# Mutations in a minibinder against a DUF47 family protein

Target, a DUF47 family protein from Mesorhizobium: MTKKDSSAARTRAISAAVRRFPQFELAIYRLMDRSESFRDMCEELADAEFALSKVDEIRLELREPRRVEWEELVDRLVDEVGAVLNTDAVRKSATTPWPPR

Starting minibinder, 94 residues: GRRARRLRQRFLRLIYAALARLRRLADANGPAEEIVATYRRVQRLISEMLEALERVRDPVEALRWRRRIEVGAHLLEGFEERDEAVRERMRRGE

The predicted pose of the binder on its target:
């Protein structure tokens, strides 16, 4: 894998997550650097959305069952990403020192 | 976990590179032999990844492998409709 390909995959993963959770944009960038699991999750989300965007390229009789399958996967991945972001937000709040006076 | 994650990433890089080459060849009406060979290379890589999946013990990692393999297979299926004439020529030995 080239550095260019790796950067593109990261960009697509960030875009997929930020599109769904714009309120967590800074946390998304932070977690993309810190967590392989979060990176994998966001990359999966981007891939599932890409697969869904290509569903019209397959045989007609397969399109609706595959669309349903990809939509369900996207929904599950959005829930998984959201859970990580919400847990991160609570954890940061709980572990942050008192603000300076 | 870590070894399996790195192997998954290696397989996916190879599969997506081959799919990108296949798309370029098909779009440019490239040589039939190269289109078929590249199509079969993607099939072989998916099969090898499926075989390696049998040794992945972590169920979360295995699910990620399966989902990503399904994306690759789905994208390869999209080429079946586009390249029907090429596949027909190859079936006839032309």
């Amino acid at each position: 894998m080239t550095k260019k390909d790796s950067s593109a995959a990261r960009t697509r993963a960030i875009s997929a997550a930020v599109r769904r959770f714009p309120q967590f944009e800074l946390a998304i960038y932070r977690l993309m650097d810190r967590s392989e699991s979060f990176r994998d999750m966001c990359e999966e989300l981007a891939d599932a959305e890409f697969a869904l965007s290509k569903v019209d390229e397959i045989r007609l009789e397969l399109r609706e069952p595959r669309r349903v399958e990809w939509e369900e996967l996207v929904d599950r991945l959005v829930d998984e990403v959201g859970a990580v972001l919400n847990t991160d937000a609570v954890r940061k709040s709980a572990t942050t020192p008192w603000p300076p006076r | 976990g870590r070894r399996a994650r790195r192997l998954r990433q290696r397989f996916l890089r190879l599969i997506y590179a081959a799919l990108a080459r296949l798309r370029r060849l098909a779009d440019a009406n490239g040589p039939a032999e190269e289109i078929v060979a590249t199509y079969r290379r993607v099939q072989r890589l998916i099969s090898e990844m499926l075989e390696a999946l049998e040794r992945v013990r972590d169920p979360v990692e295995a699910l990620r492998w399966r989902r990503r393999i399904e994306v690759g297979a789905h994208l390869l299926e999209g080429f079946e409709e586009r390249d029907e004439a090429v596949r027909e020529r190859m079936r006839r030995g032309e």

The site is mostly helical. At one end, target Glu36, Asp40, Glu43, Glu44 and Asp47 form an acidic strip. Next to it lies a more hydrophobic patch made of Phe50, Ala51, Val55, Ile58 and Trp70, bordered by the basic residues Lys54, Arg59 and Arg66. The binder meets this surface with its first and third helices.

All structures and binding effects described here come from computation, and none has been measured in a laboratory. Each variant is made from the current lead, the best design up to that point, and compared with it.

## The acidic strip and the loop beyond it

R68M changes binder Arg68, in helix 3, which rests against target Glu44 and forms a salt bridge with Asp47. The mutation is predicted to impair binding severely, and the starting design remains the current lead. No reliable bound arrangement emerges for the variant. Methionine keeps a long, flexible chain but has no charge, so it probably gives up the salt bridge with too little in return.

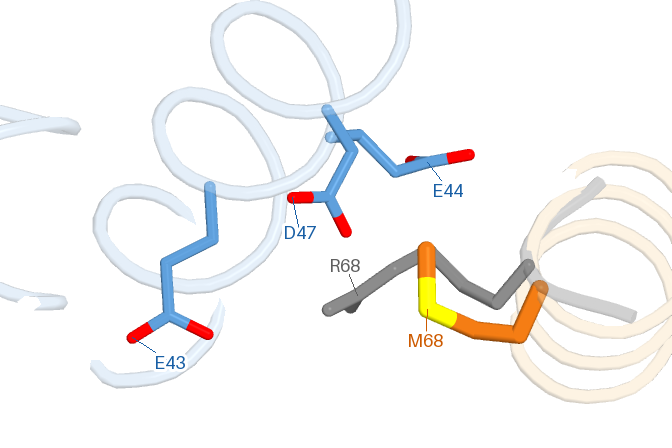
R68M overlaid on the starting pose near target Glu43, Glu44 and Asp47, with the old side chain in gray, the new one in orange and target residues in blue. Throughout, dashed lines are the polar contacts of just the one model drawn; a bond that most other predictions lack is treated as absent in the text.

E81D shortens binder Glu81, which lies farther along helix 3 against the target's loop residues Ile58 and Arg59. The calculation strongly disfavors it, and glutamate stays. The binder's placement becomes uncertain. Since both side chains are acidic, the loss may reflect aspartate's shorter reach or its weaker tendency to form a helix.

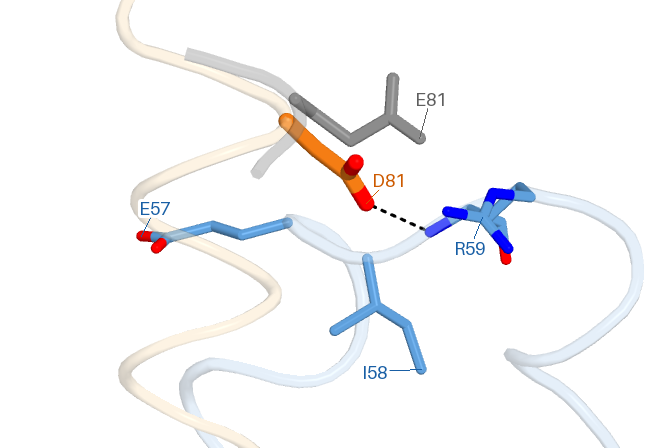
E81D beside target Glu57, Ile58 and Arg59.

L12K replaces binder Leu12, a helix 1 residue with no consistent target contact. Predicted binding improves greatly, and this variant becomes the current lead. Lys12 forms salt bridges with target Glu43 and Asp47, which likely explains the gain: a positive charge now meets the acidic strip where leucine offered nothing to pair with.

Other binder residues adjust too. Arg5 settles against target Asp40, Gln9 hydrogen-bonds to target Glu43, and Arg64 pairs with target Glu44. Binder Arg68 and Val71 lose their packing against target Glu44 and Ala51, respectively.

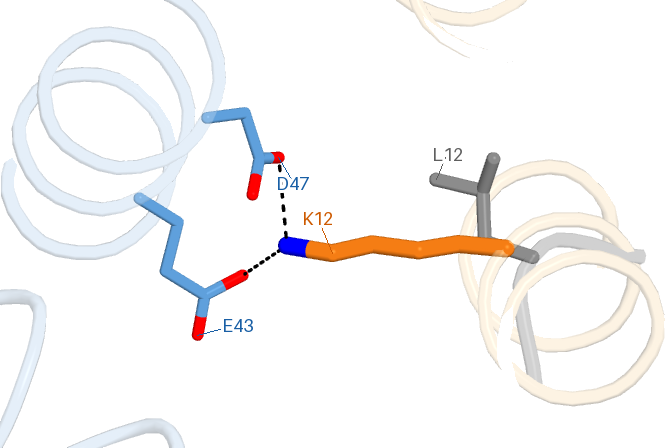
L12K with target Glu43 and Asp47.

## The target's N-terminus and the face of helix 3

R13K exchanges one basic residue for another at binder Arg13, in helix 1. This arginine touches target Met1 in the starting design but has no persistent contact in the current lead. The exchange is heavily disfavored by the calculation and is dropped. Lys13 lies against Met1, and a close approach between the like charges of binder Glu61 and target Asp40 disappears. Neither change explains the result.

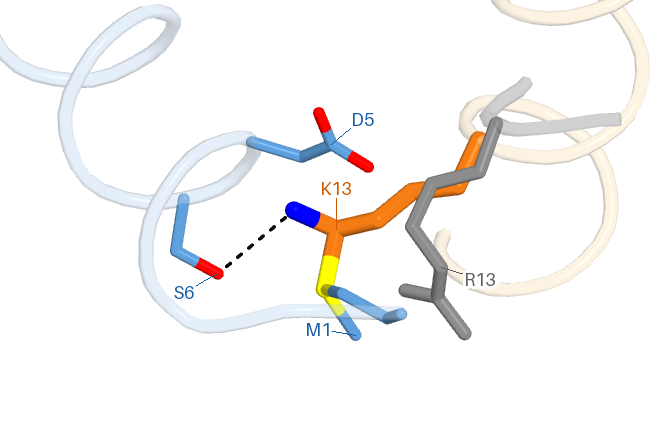
R13K near target Met1, Asp5 and Ser6.

In helix 3, L75P replaces binder Leu75, which leans on target Phe50 and Lys54. The calculation predicts a large loss of binding, so leucine is retained. The variant cannot be placed on the target with any certainty. Proline lacks the backbone NH needed for helical hydrogen bonding, and it may distort the helix as well as remove leucine's nonpolar contact.

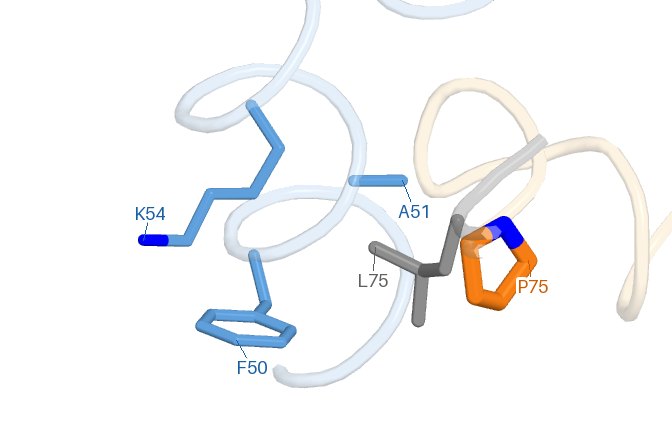
L75P superimposed on the current lead's pose, with target Phe50, Ala51 and Lys54.

R64G removes the side chain of binder Arg64, in helix 3, which both packs against and forms salt bridges with target Asp40 and Glu44. Binding is predicted to suffer badly, and the current lead stands. There is no dependable model of the new interface. Losing the charge pairing is a likely cause, and glycine's flexibility may also loosen the helix.

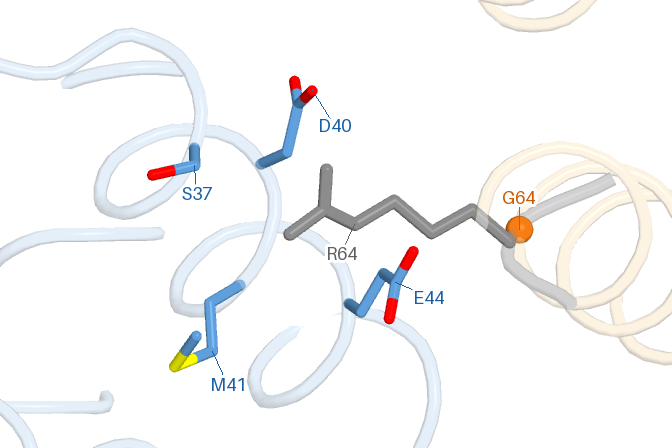
R64G among target Ser37, Asp40, Met41 and Glu44.

R13Y puts an aromatic ring in place of binder Arg13, still without a regular partner on the target. This variant is strongly disfavored by the calculation and is set aside. It yields no well-defined complex, and the contacts of the original arginine offer no explanation for so large an effect.

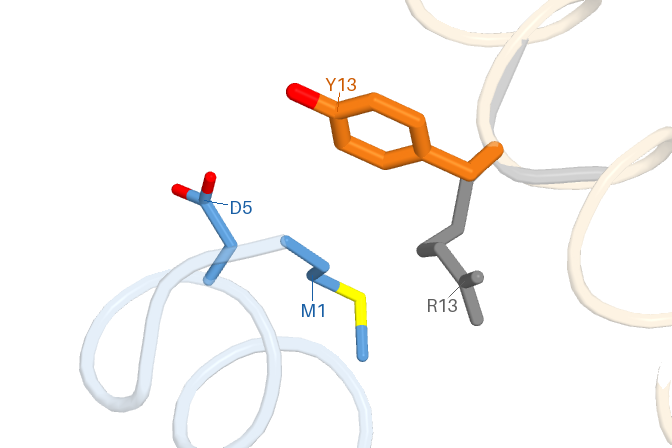
R13Y overlaid on the current lead's pose near target Met1 and Asp5.

R68E reverses the charge of binder Arg68, whose salt bridge with target Asp47 persists in the current lead. The reversal is predicted to impair binding greatly and is not kept. Although the new contacts cannot be read reliably, a carboxylate here would face target Glu44 and Asp47, plausibly turning attraction into repulsion.

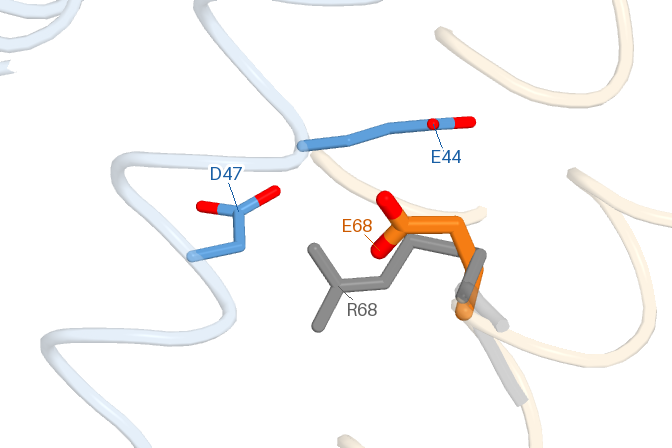
R68E superimposed on the current lead's pose, with target Glu44 and Asp47.

## Around target Arg66 and Trp70

E77A trims binder Glu77, the helix 3 residue that forms a salt bridge with target Arg66. Predicted binding falls sharply, so Glu77 stays. The variant has no trustworthy bound position. Alanine suits a helix well, which points to the missing charge pair as the more likely cause.

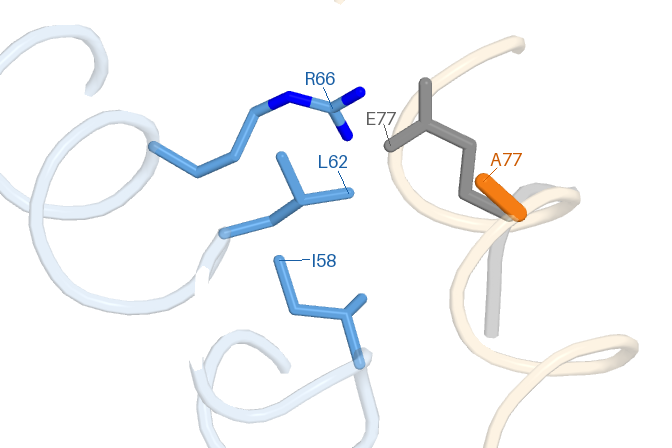
E77A with target Ile58, Leu62 and Arg66.

E70A makes the same substitution at binder Glu70, a helix 3 residue that only grazes target Trp70. The mutation is predicted to improve binding and joins L12K in the current lead. Ala70 is just as marginal a contact, but binder Arg68 now packs against target Asp47, and binder His74 against target Arg66. Alanine may steady the helix or remove a charge of little use beside the tryptophan. Unlike Glu77, this glutamate has no salt bridge with the target to lose.

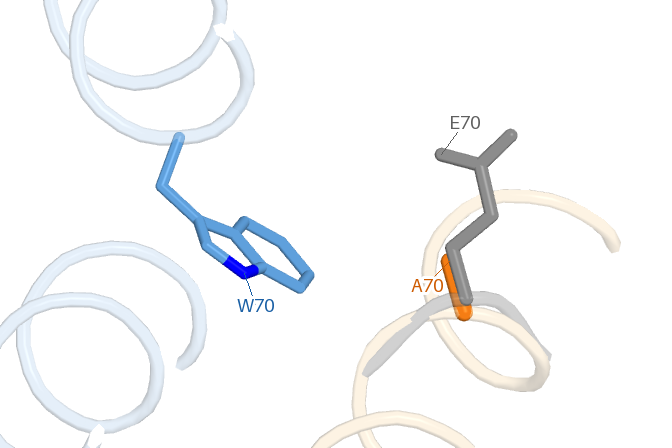
Binder mutation E70A next to target Trp70.

## Target Asp47 and the flanks of the site

R68F places phenylalanine at binder Arg68, which now combines packing and a salt bridge at target Asp47. The calculation favors this variant, and it becomes the current lead. Phe68 keeps the packing against Asp47 without the charge pair. Binder Tyr16 gains contact with target Phe50, and binder Val71 returns to target Ala51.

One reading is that the broad, rigid ring organizes nearby packing in a way that methionine and glutamate do not. Binder Lys12 also supplies Asp47 with a positive partner, which the methionine variant lacks. Because the backgrounds differ, these explanations cannot be separated.

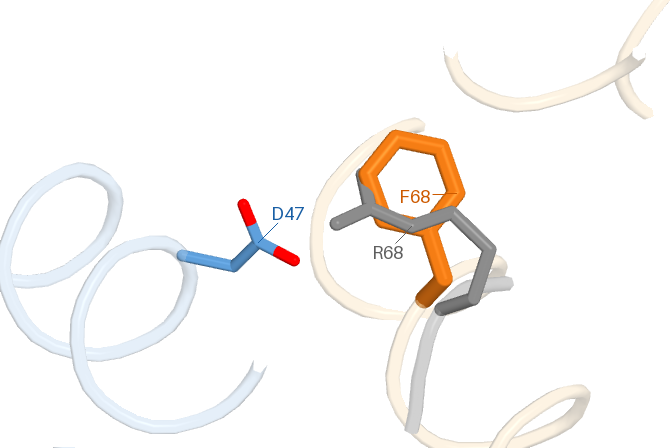
R68F beside target Asp47.

R13N puts a short, neutral amide at binder Arg13, which in this lead again rests on target Met1. Predicted binding is essentially unchanged, and arginine is kept. Asn13 also lies against Met1, suggesting that this contact needs neither length nor charge in the present background.

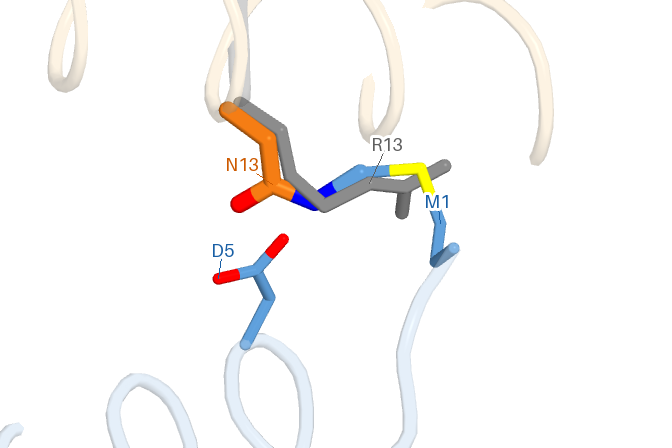
R13N with target Met1 and Asp5.

Q9N shortens binder Gln9, in helix 1, which hydrogen-bonds to target Asp40 and Glu43. The calculation shows no clear preference, leaving the current lead as it is. Asn9 loses those bonds and only brushes Glu43, while binder Arg5 gains packing against Asp40. The bonds may be worth little when water can replace them, or the Arg5 contact may compensate.

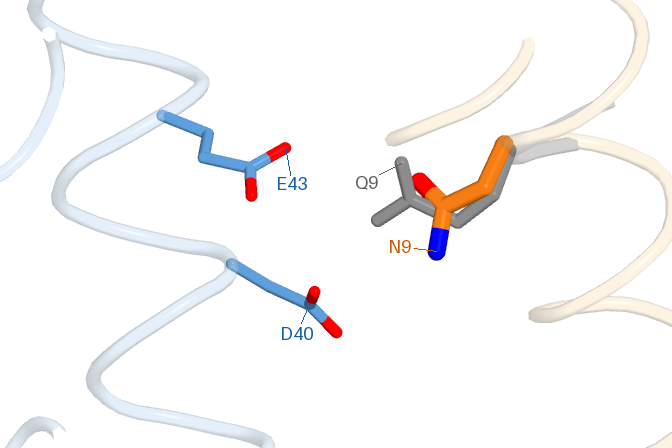
Q9N near target Asp40 and Glu43.

R67E reverses the charge of binder Arg67, in helix 3. The arginine bridges target Glu44 and Glu80, lies against Leu73 and sits near the like charge of target Arg76. The mutation is predicted to impair binding severely and is discarded. No convincing bound structure results. Any attraction to Arg76 is probably outweighed by placing an acid between the target's glutamates.

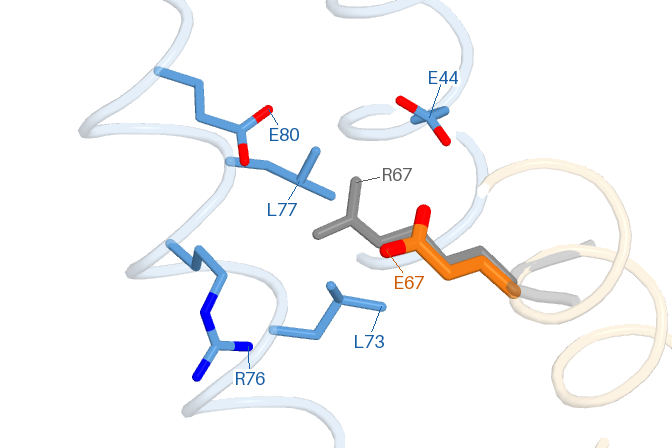
R67E overlaid on the current lead's pose, with target Glu44, Leu73, Arg76, Leu77 and Glu80.

R13E applies the same reversal to binder Arg13, next to target Met1. Computed binding stays about level, and the mutation is not carried forward. Glu13 makes only glancing contact with Met1, so that contact appears to matter little. Why asparagine and glutamate are tolerated here, while lysine and tyrosine are disfavored in an earlier lead, is not evident from the contacts.

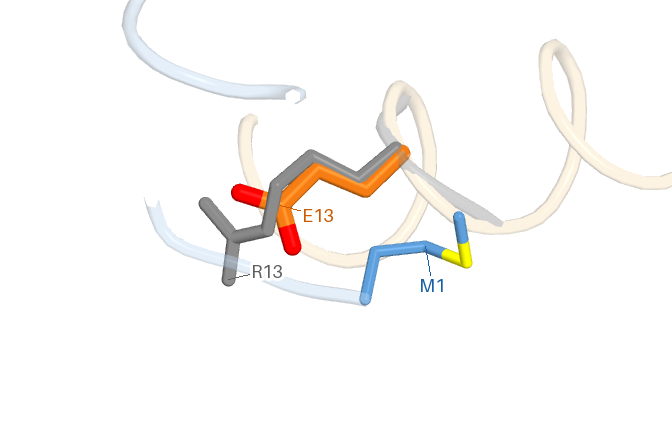
R13E beside target Met1.

L75S introduces a small polar side chain where binder Leu75 meets target Phe50 and Lys54. It is strongly disfavored by the calculation, and leucine remains. Ser75 makes no lasting target contact. Binder Arg67 also loses its salt bridge with target Glu80, although binder Arg5 gains packing against target Asp40. Together with the proline variant, this suggests that the position needs nonpolar bulk on a well-formed helix.

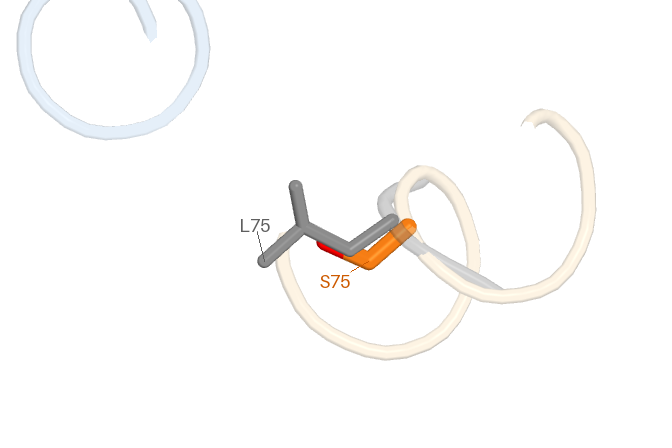
L75S, with the current lead superimposed on the variant's pose.

## The interface as a whole

The best design of the series carries L12K, E70A and R68F. It is predicted to bind far better than the starting design, and its interface is modelled with confidence.

Final sequence: GRRARRLRQRFKRLIYAALARLRRLADANGPAEEIVATYRRVQRLISEMLEALERVRDPVEALRWRRFIAVGAHLLEGFEERDEAVRERMRRGE

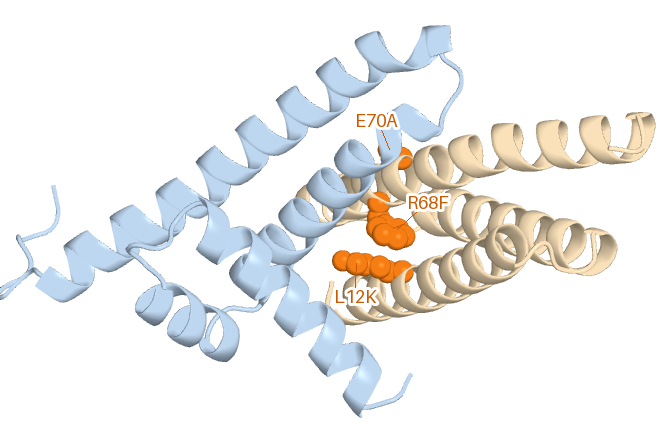
The whole final complex, with the target in pale blue, the binder in pale orange and the side chains changed by L12K, E70A and R68F as orange spheres.

The predictions favor a binder whose charges match the target locally. Along the acidic strip, this means long, positive side chains: binder Lys12 for target Glu43 and Asp47, Arg64 for Asp40 and Glu44, and Arg67 for Glu44 and Glu80. At the other end they favor glutamates, with binder Glu77 paired to target Arg66 and Glu81 reaching the loop at target Arg59.

Between these regions, the modelled interface relies on packing. Binder Leu75 supplies nonpolar bulk against target Phe50 and Lys54, while Tyr16, Val71 and His74 of the binder, none varied here, also cover the hydrophobic patch. Alanine is favored over glutamate at binder position 70, and phenylalanine over arginine at 68 when Lys12 and Ala70 are present.

The calculations argue against acids at binder positions 67 and 68, glycine at 64, proline or serine at 75, alanine at 77 and aspartate at 81. Methionine at 68 and lysine or tyrosine at 13 are also disfavored in the backgrounds tried. In the final design, position 9 tolerates asparagine and position 13 asparagine or glutamate, with no predicted gain in binding.